Client: The target is a CheY chemotaxis protein or CheY-like receiver domain from Atopomonas: MSPTMRHFVLIEDNPLDIDLIQRAFARLGQAQALQVVASCSQARQLFAQWQNQEALPALILLDINLHGESGLDLLEELRAQPLTEHIPVVVLSSSQEHCDIKRAYRSGVNAYLQKPMEFAELRSLLAEIASFWGQHNITCH
The starting binder is a nanobody: QVQLQESGGGLVQAGGSLRLSCAVSGIILSDADMYWYRQAPGKQRELVAIIGSDGKITYADSAKGRFTISRDNTKNTVYLQMDNLKPEDTAVYYCNAEHEGEEYWGQGTQVTVSS

This is the structural model for those sequences.
Amino acid sequence: MSPTMRHFVLIEDNPLDIDLIQRAFARLGQAQALQVVASCSQARQLFAQWQNQEALPALILLDINLHGESGLDLLEELRAQPLTEHIPVVVLSSSQEHCDIKRAYRSGVNAYLQKPMEFAELRSLLAEIASFWGQHNITCH
Amino acid sequence: QVQLQESGGGLVQAGGSLRLSCAVSGIILSDADMYWYRQAPGKQRELVAIIGSDGKITYADSAKGRFTISRDNTKNTVYLQMDNLKPEDTAVYYCNAEHEGEEYWGQGTQVTVSS
């Protein structure tokens, strides 16, 4: 039986941002759709679990800055493995530095978005992301 | 009519303390998610602290360990206790309430921290 639920993975280590994004998903009625991963170590553990035929997410929301490690390293790891190379990845970052944007696109990011500072703007952006990636986008898996 | 009124701002020396208050009318405070934001001159507004209707409290890194958000439901008031203030804390501080999908803003209170 194929799963009919779409789910998102958030890779983010900032507790304030995690709290905000979780509240935004709850206001959209989609609190159950969001799996939070708070470190690179936890992310790599999750990636390994996918090798055991677990359902892949419809989208990974990725922060670049994870305890002094770059989230773009995780993106490169995802793109290097056949199982995960097609999972949509959207960067959601407070940074608009040119070098981060360039590296993200060279590494195969699907979109690079600036993280809004206000809750209403964040909720609106996440509604658009959930609609496109969770309902309209056709995944390869 | 929902109204939020901040008070408690002012001029304080570095290392000092201030307590901000946000008096809320028109909604029941325990049903709302309450936020403190701040905006320094020439900077974008930034979130400082959250106290949700569920009681969960979360702080920005810049506030953690120095600021304490709390609420008194009998007075329908949210507080931000700010200790060990630094010049970079100088900003207009705004109270924000989110209730049933609607957001409400106060007018802001100025905090100035001198060296």
């Amino acid at each position: 039986m194929s799963p009919t639920m779409r789910h998102f993975v958030l890779i983010e280590d900032n507790p304030l941002d995690i709290d905000l994004i979780q509240r935004a998903f709850a206001r959209l009625g989609q609190a159950q759709a969001l799996q939070v991963v708070a470190s690179c170590s936890q992310a790599r553990q999750l990636f390994a679990q996918w090798q055991n035929q677990e359902a892949l997410p419809a989208l990974i929301l990725l922060d670049i800055n994870l305890h002094g490690e770059s989230g773009l390293d995780l993106l490169e790891e995802l793109r290097a493995q056949p199982l995960t190379e097609h999972i949509p990845v959207v960067v959601l970052s407070s940074s608009q530095e040119h070098c981060d944007i360039k590296r993200a696109y060279r590494s195969g990011v699907n979109a690079y978005l600036q993280k809004p500072m206000e809750f209403a703007e964040l909720r609106s952006l996440l509604a658009e992301i959930a609609s496109f990636w969770g309902q309209h986008n056709i995944t390869c898996h | 009519q929902v109204q939020l009124q901040e008070s408690g701002g002012g001029l304080v020396q570095a290392g000092g303390s201030l307590r901000l208050s946000c008096a809320v009318s028109g909604i029941i405070l325990s049903d709302a998610d309450m936020y403190w934001y701040r905006q320094a001159p020439g900077k974008q507004r930034e979130l400082v602290a959250i106290i949700g209707s569920d009681g969960k409290i979360t702080y920005a890194d810049s506030a953690k360990g120095r600021f304490t958000i709390s609420r008194d439901n009998t007075k329908n008031t949210v507080y931000l206790q700010m200790d060990n203030l630094k010049p970079e804390d100088t900003a207009v501080y705004y109270c924000n309430a989110e209730h049933e999908g609607e957001e409400y803003w106060g007018q802001g209170t100025q905090v100035t921290v001198s060296s």
Where does it sit?

Consultant: On a mostly helical face of the target. Pro15, Leu16, Leu20 and Phe119 offer nonpolar surface, Asp19 and Glu118 are acidic, and Arg23, Arg27 and Arg123 are basic. Numbering is sequential along each chain, with no antibody scheme. Every structure and effect here comes from comparing computed models of the interface, and none is measured.

Client: The first round is D33A, in the binder's CDR1. What happens?

Consultant: Predicted binding is greatly reduced. Asp33 forms salt bridges with the target's Arg23 and Arg27. Alanine has no charge to offer them, and the complex can no longer be modelled with confidence. The starting design remains the running best.

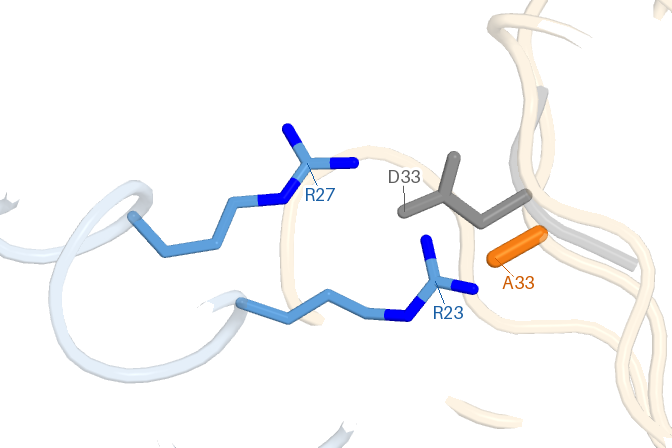
D33A, with the old side chain in gray, the new one in orange and the target's Arg23 and Arg27 in blue. In every panel, a dashed line is a polar contact in that particular model; some don't hold up in repeat predictions, and the text doesn't count them.

Client: What about I50W, in CDR2?

Consultant: It is predicted to be very harmful. Ile50 rests against the target's Leu16, Asp19 and Leu20, whereas the tryptophan variant finds no reliable placement. The large indole probably does not fit the space, so isoleucine stays.

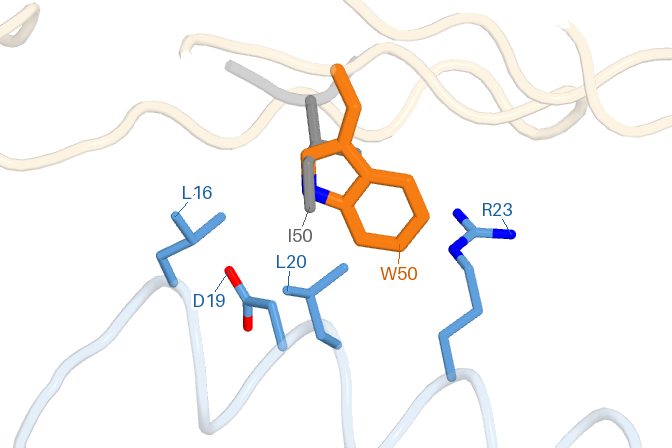
I50W beside the target's Leu16, Asp19, Leu20 and Arg23.

Client: And D33P?

Consultant: The predicted effect is strongly negative, and it is dropped. Proline cannot replace the aspartate's salt bridges to the target's Arg23 and Arg27, and the binding pose becomes uncertain. Its ring may also strain the loop, but alanine suggests that losing the acid is enough.

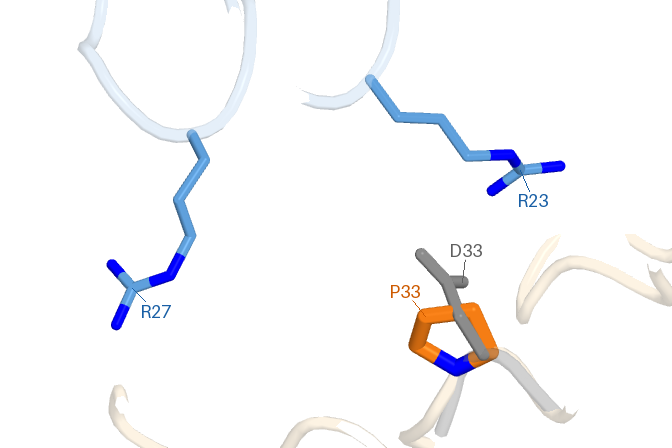
D33P with the target's Arg23 and Arg27.

Client: Round four combines D54Y in CDR2 with G101D in CDR3. How does that fare?

Consultant: It is expected to be a much weaker binder. Asp54 pairs with the target's Arg23, while Tyr54 makes no consistent contact. Gly101 only grazes the target's Arg123, and Asp101 forms a salt bridge with it. Elsewhere, the binder's Tyr35 settles against Phe119 and its Glu103 loses hold of Ala120. Giving up the Arg23 pairing may cost more than the new bridge returns, but the two substitutions cannot be separated. Neither is kept.

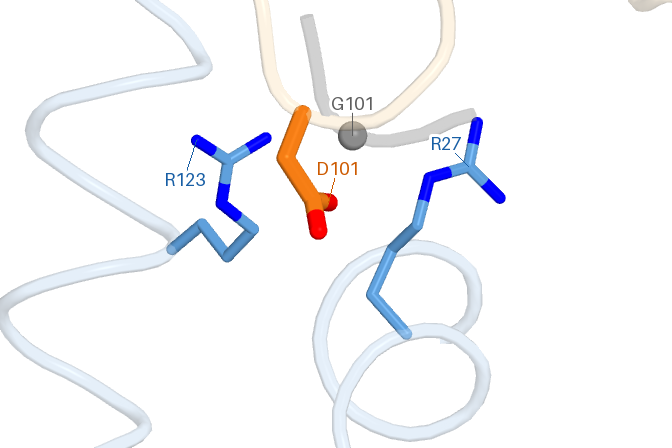
G101D near the target's Arg27 and Arg123.

Client: What does D33E do?

Consultant: Predicted binding is far weaker, so aspartate stays. Glu33 keeps the salt bridge to the target's Arg23 but misses Arg27. The binder's Asp54 also loses Arg23, and its Glu103 loses Ala120. Charge alone seems insufficient: one extra methylene probably puts the carboxylate in the wrong place to serve both arginines.

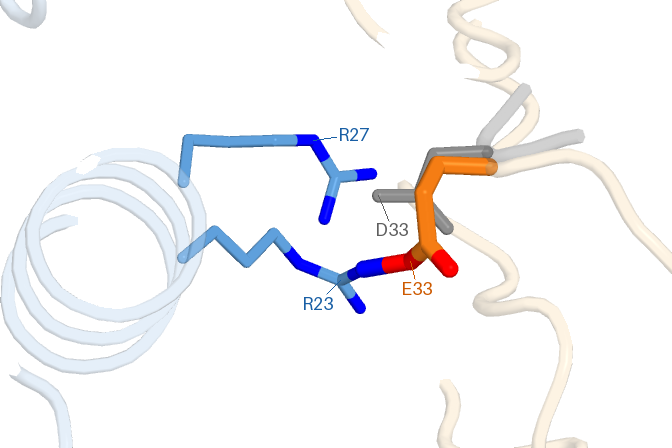
D33E alongside the target's Arg23 and Arg27.

Client: How about Y35F, in CDR1?

Consultant: Predicted binding is improved, and this becomes the running best. Tyr35 merely brushes the target's Leu20, Arg23 and Phe119, whereas Phe35 packs against Phe119. Removing the hydroxyl plausibly lets the ring sit more comfortably in nonpolar surroundings. The gain comes even though the binder's Thr58 slips off Pro15 and its Glu103 loses a hydrogen bond to the Ala120 backbone.

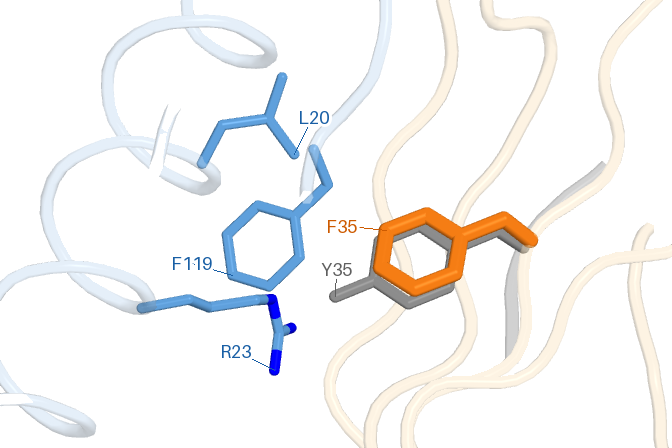
Y35F among the target's Leu20, Arg23 and Phe119.

Client: With Phe35 in place, what comes of G52Q in CDR2?

Consultant: The predicted effect is strongly negative. Gly52 lies just within reach of the target's Arg23, and with glutamine there is no dependable model of the complex. There may be little room for a side chain so close to that arginine. Glycine is retained.

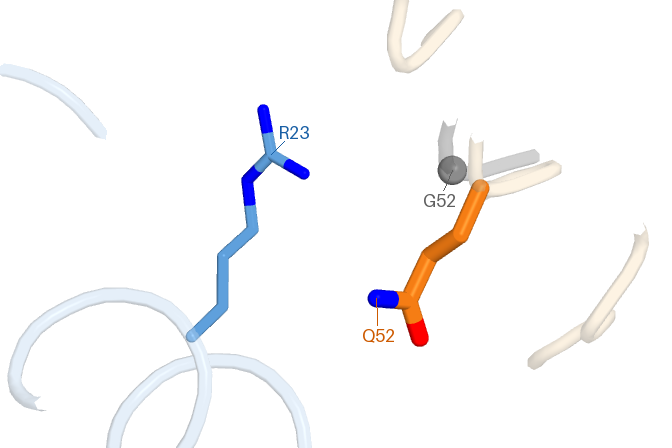
G52Q next to the target's Arg23.

Client: Round eight is D33G. What is the outcome?

Consultant: Predicted binding is sharply reduced, and it is set aside. The salt bridges to the target's Arg23 and Arg27 give way to a glancing contact with Arg27. The binder's Lys56 also leaves Asp19. Its Glu103 regains the hydrogen bond to Ala120, which apparently cannot make up for the missing carboxylate.

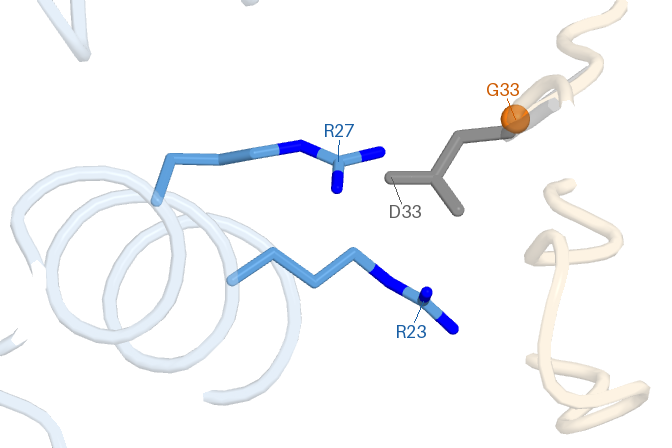
D33G with the target's Arg23 and Arg27.

Client: What about I50V in CDR2 together with G101N in CDR3?

Consultant: The pair is expected to give a stronger binder, and both enter the running best. Ile50 packs against the target's Leu16 and Leu20, while the smaller valine only skims Leu16, Asp19 and Arg23. Gly101 hardly reaches the target's Arg27 and Arg123, but Asn101 lies against Arg123. The gain could come from that added contact, from less crowding at position 50, or from both, since neither substitution appears alone.

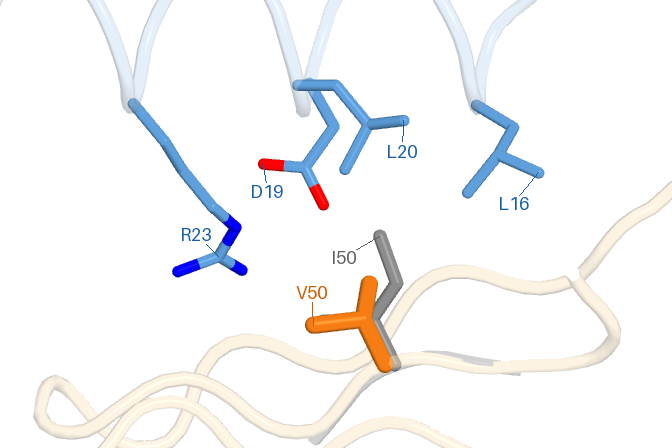
I50V beside the target's Leu16, Asp19, Leu20 and Arg23.

Client: And F35Y in CDR1 with E98T in CDR3?

Consultant: Together they are predicted to be very harmful, and both are discarded. Either ring at position 35 contacts the target's Phe119. Glu98 forms salt bridges with the target's Arg27 and Arg123 and packs against Arg27 and Phe119, while neutral Thr98 keeps only Phe119. The lost charge is a likely cause, but restoring tyrosine also undoes an earlier gain, so threonine cannot take all the blame.

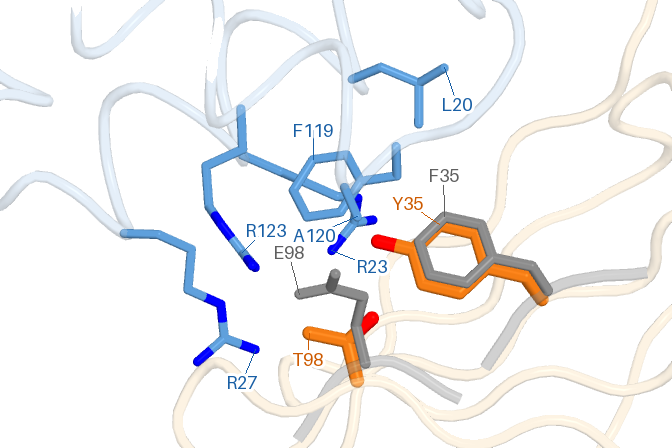
E98T and F35Y with the target's Leu20, Arg23, Arg27, Phe119, Ala120 and Arg123.

Client: What happens with E98D?

Consultant: Predicted binding is stronger, making this the running best. Asp98 preserves the salt bridges to the target's Arg27 and Arg123 and the contact with Phe119. It no longer packs against Arg27, but gains a backbone hydrogen bond with it and packs against Arg123. The shorter acid seems to let the loop fit more closely while still answering both positive charges.

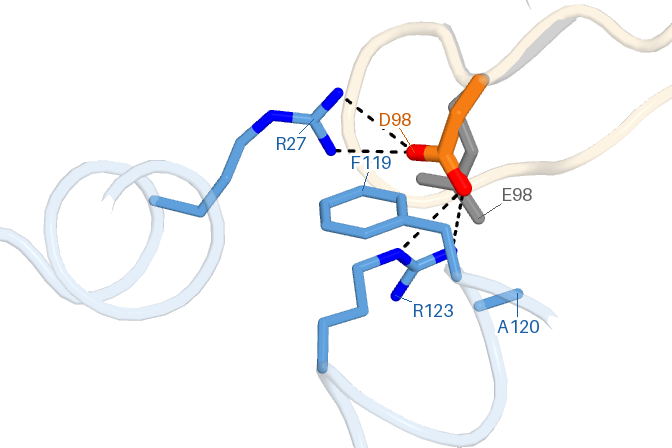
E98D near the target's Arg27, Phe119, Ala120 and Arg123.

Client: Round twelve pairs T58F in CDR2 with N101Y in CDR3. How does it do?

Consultant: Predicted binding is reduced, so neither carries forward. In the running best, Thr58 touches the target's Pro15, Leu16 and Asp19 and hydrogen-bonds to Asp19. Phenylalanine keeps the packing but has no hydroxyl for that bond. Asn101 now hydrogen-bonds to Arg27 as well as engaging Arg123. Tyr101 keeps the Arg123 contacts, but packs against Arg27 and bonds to its backbone instead.

The binder's Phe35 gains Leu20, while its Lys56 loses both Asp19 and a backbone hydrogen bond with Arg23. Lost polar contacts may outweigh the added packing, though either substitution could be responsible.

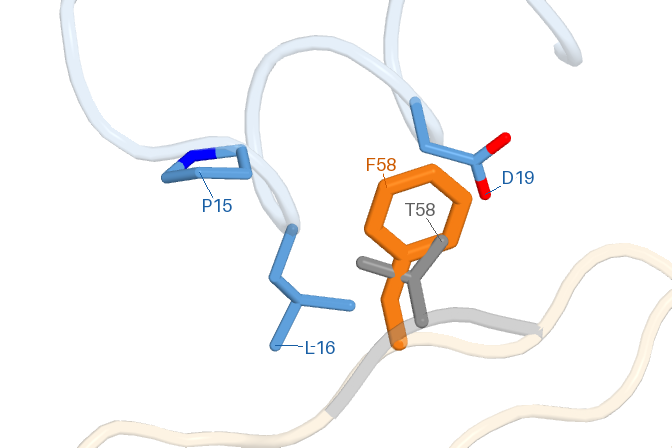
T58F beside the target's Pro15, Leu16 and Asp19.

Client: What is the effect of D33R?

Consultant: It is expected to be a far weaker binder and is rejected. Where aspartate pairs with the target's Arg23 and Arg27, arginine brings a long side chain of their own charge. Repulsion probably compounds the loss of the salt bridges, and no convincing pose emerges.

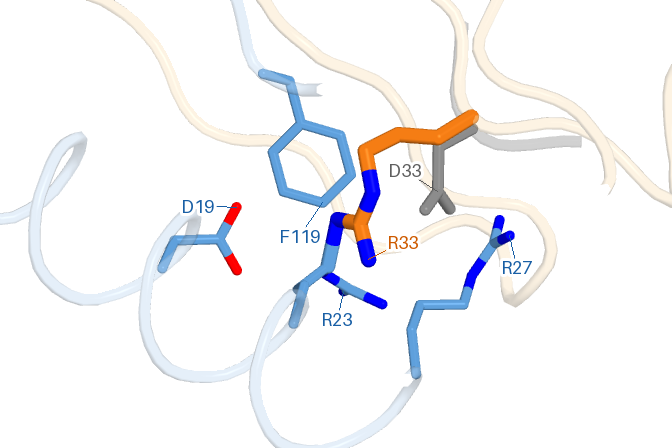
D33R with the target's Asp19, Arg23, Arg27 and Phe119.

Client: And F35W?

Consultant: Predicted binding is much weaker, so phenylalanine stays. Trp35 keeps the contact with the target's Phe119 and adds Leu20, while the binder's Asp98 loses its backbone hydrogen bond with Arg27. Those changes do not fully explain so large a drop. Tryptophan and tyrosine are both larger and more polar than phenylalanine, which suggests a snug, nonpolar space.

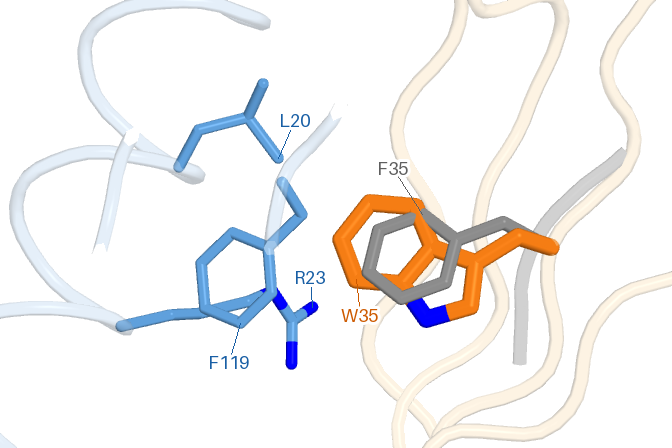
F35W among the target's Leu20, Arg23 and Phe119.

Client: What does G52I do?

Consultant: The predicted effect is negative, and glycine stays. Ile52 packs against the target's Arg23, which glycine scarcely meets. However, the binder's Asp54 loses its salt bridge to Arg23, and its Lys56 loses Asp19 and the backbone hydrogen bond with Arg23. As with glutamine, a side chain here seems to get in the way.

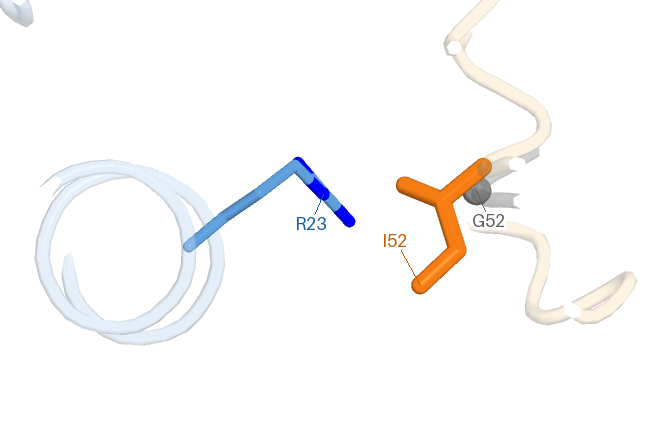
G52I next to the target's Arg23.

Client: Which design comes out best overall?

Consultant: The one from round eleven, carrying Y35F, I50V, E98D and G101N. Its predicted binding is far stronger than that of the starting design, and its interface is modelled with confidence.
Its sequence is: QVQLQESGGGLVQAGGSLRLSCAVSGIILSDADMFWYRQAPGKQRELVAVIGSDGKITYADSAKGRFTISRDNTKNTVYLQMDNLKPEDTAVYYCNADHENEEYWGQGTQVTVSS

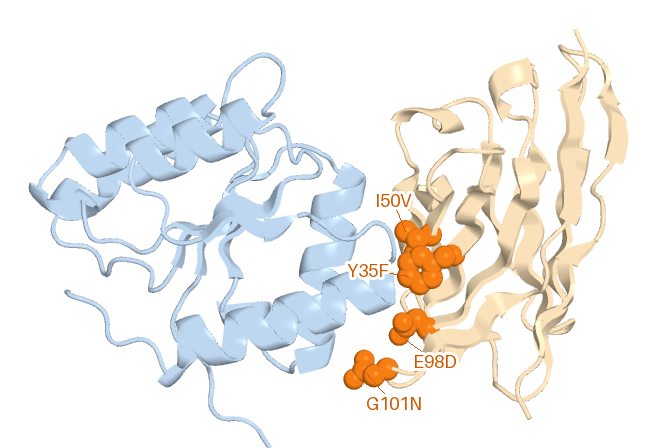
The whole final complex, with the target in pale blue, the binder in pale orange and the side chains that differ from the start as orange spheres.

Client: So what does this target want from a binder?

Consultant: The predictions favor short acidic side chains facing its arginines. The binder's Asp33 serves Arg23 and Arg27, and every replacement tried is predicted to be very harmful. Asp98 serves Arg27 and Arg123, and does better than glutamate. They also favor phenylalanine at position 35 against the target's Phe119, and glycine at 52 beside Arg23.

Asp54, Thr58, Val50 and Asn101 belong to the favored design, though their individual contributions are not isolated. Asp54 pairs with the target's Arg23, Thr58 and Lys56 engage Asp19, and Asn101 hydrogen-bonds to Arg27 and Arg123. The framework contributes in the model too, although it is never varied: Leu47 covers the target's Leu16 and Leu20, and Tyr37, Arg45 and Trp105 gather around Glu118.

The predictions argue against removing, reversing or lengthening the acid at 33, placing tryptophan at 35 or 50, or filling the space at 52. On this surface, added packing tends to fare poorly when it displaces salt bridges and hydrogen bonds.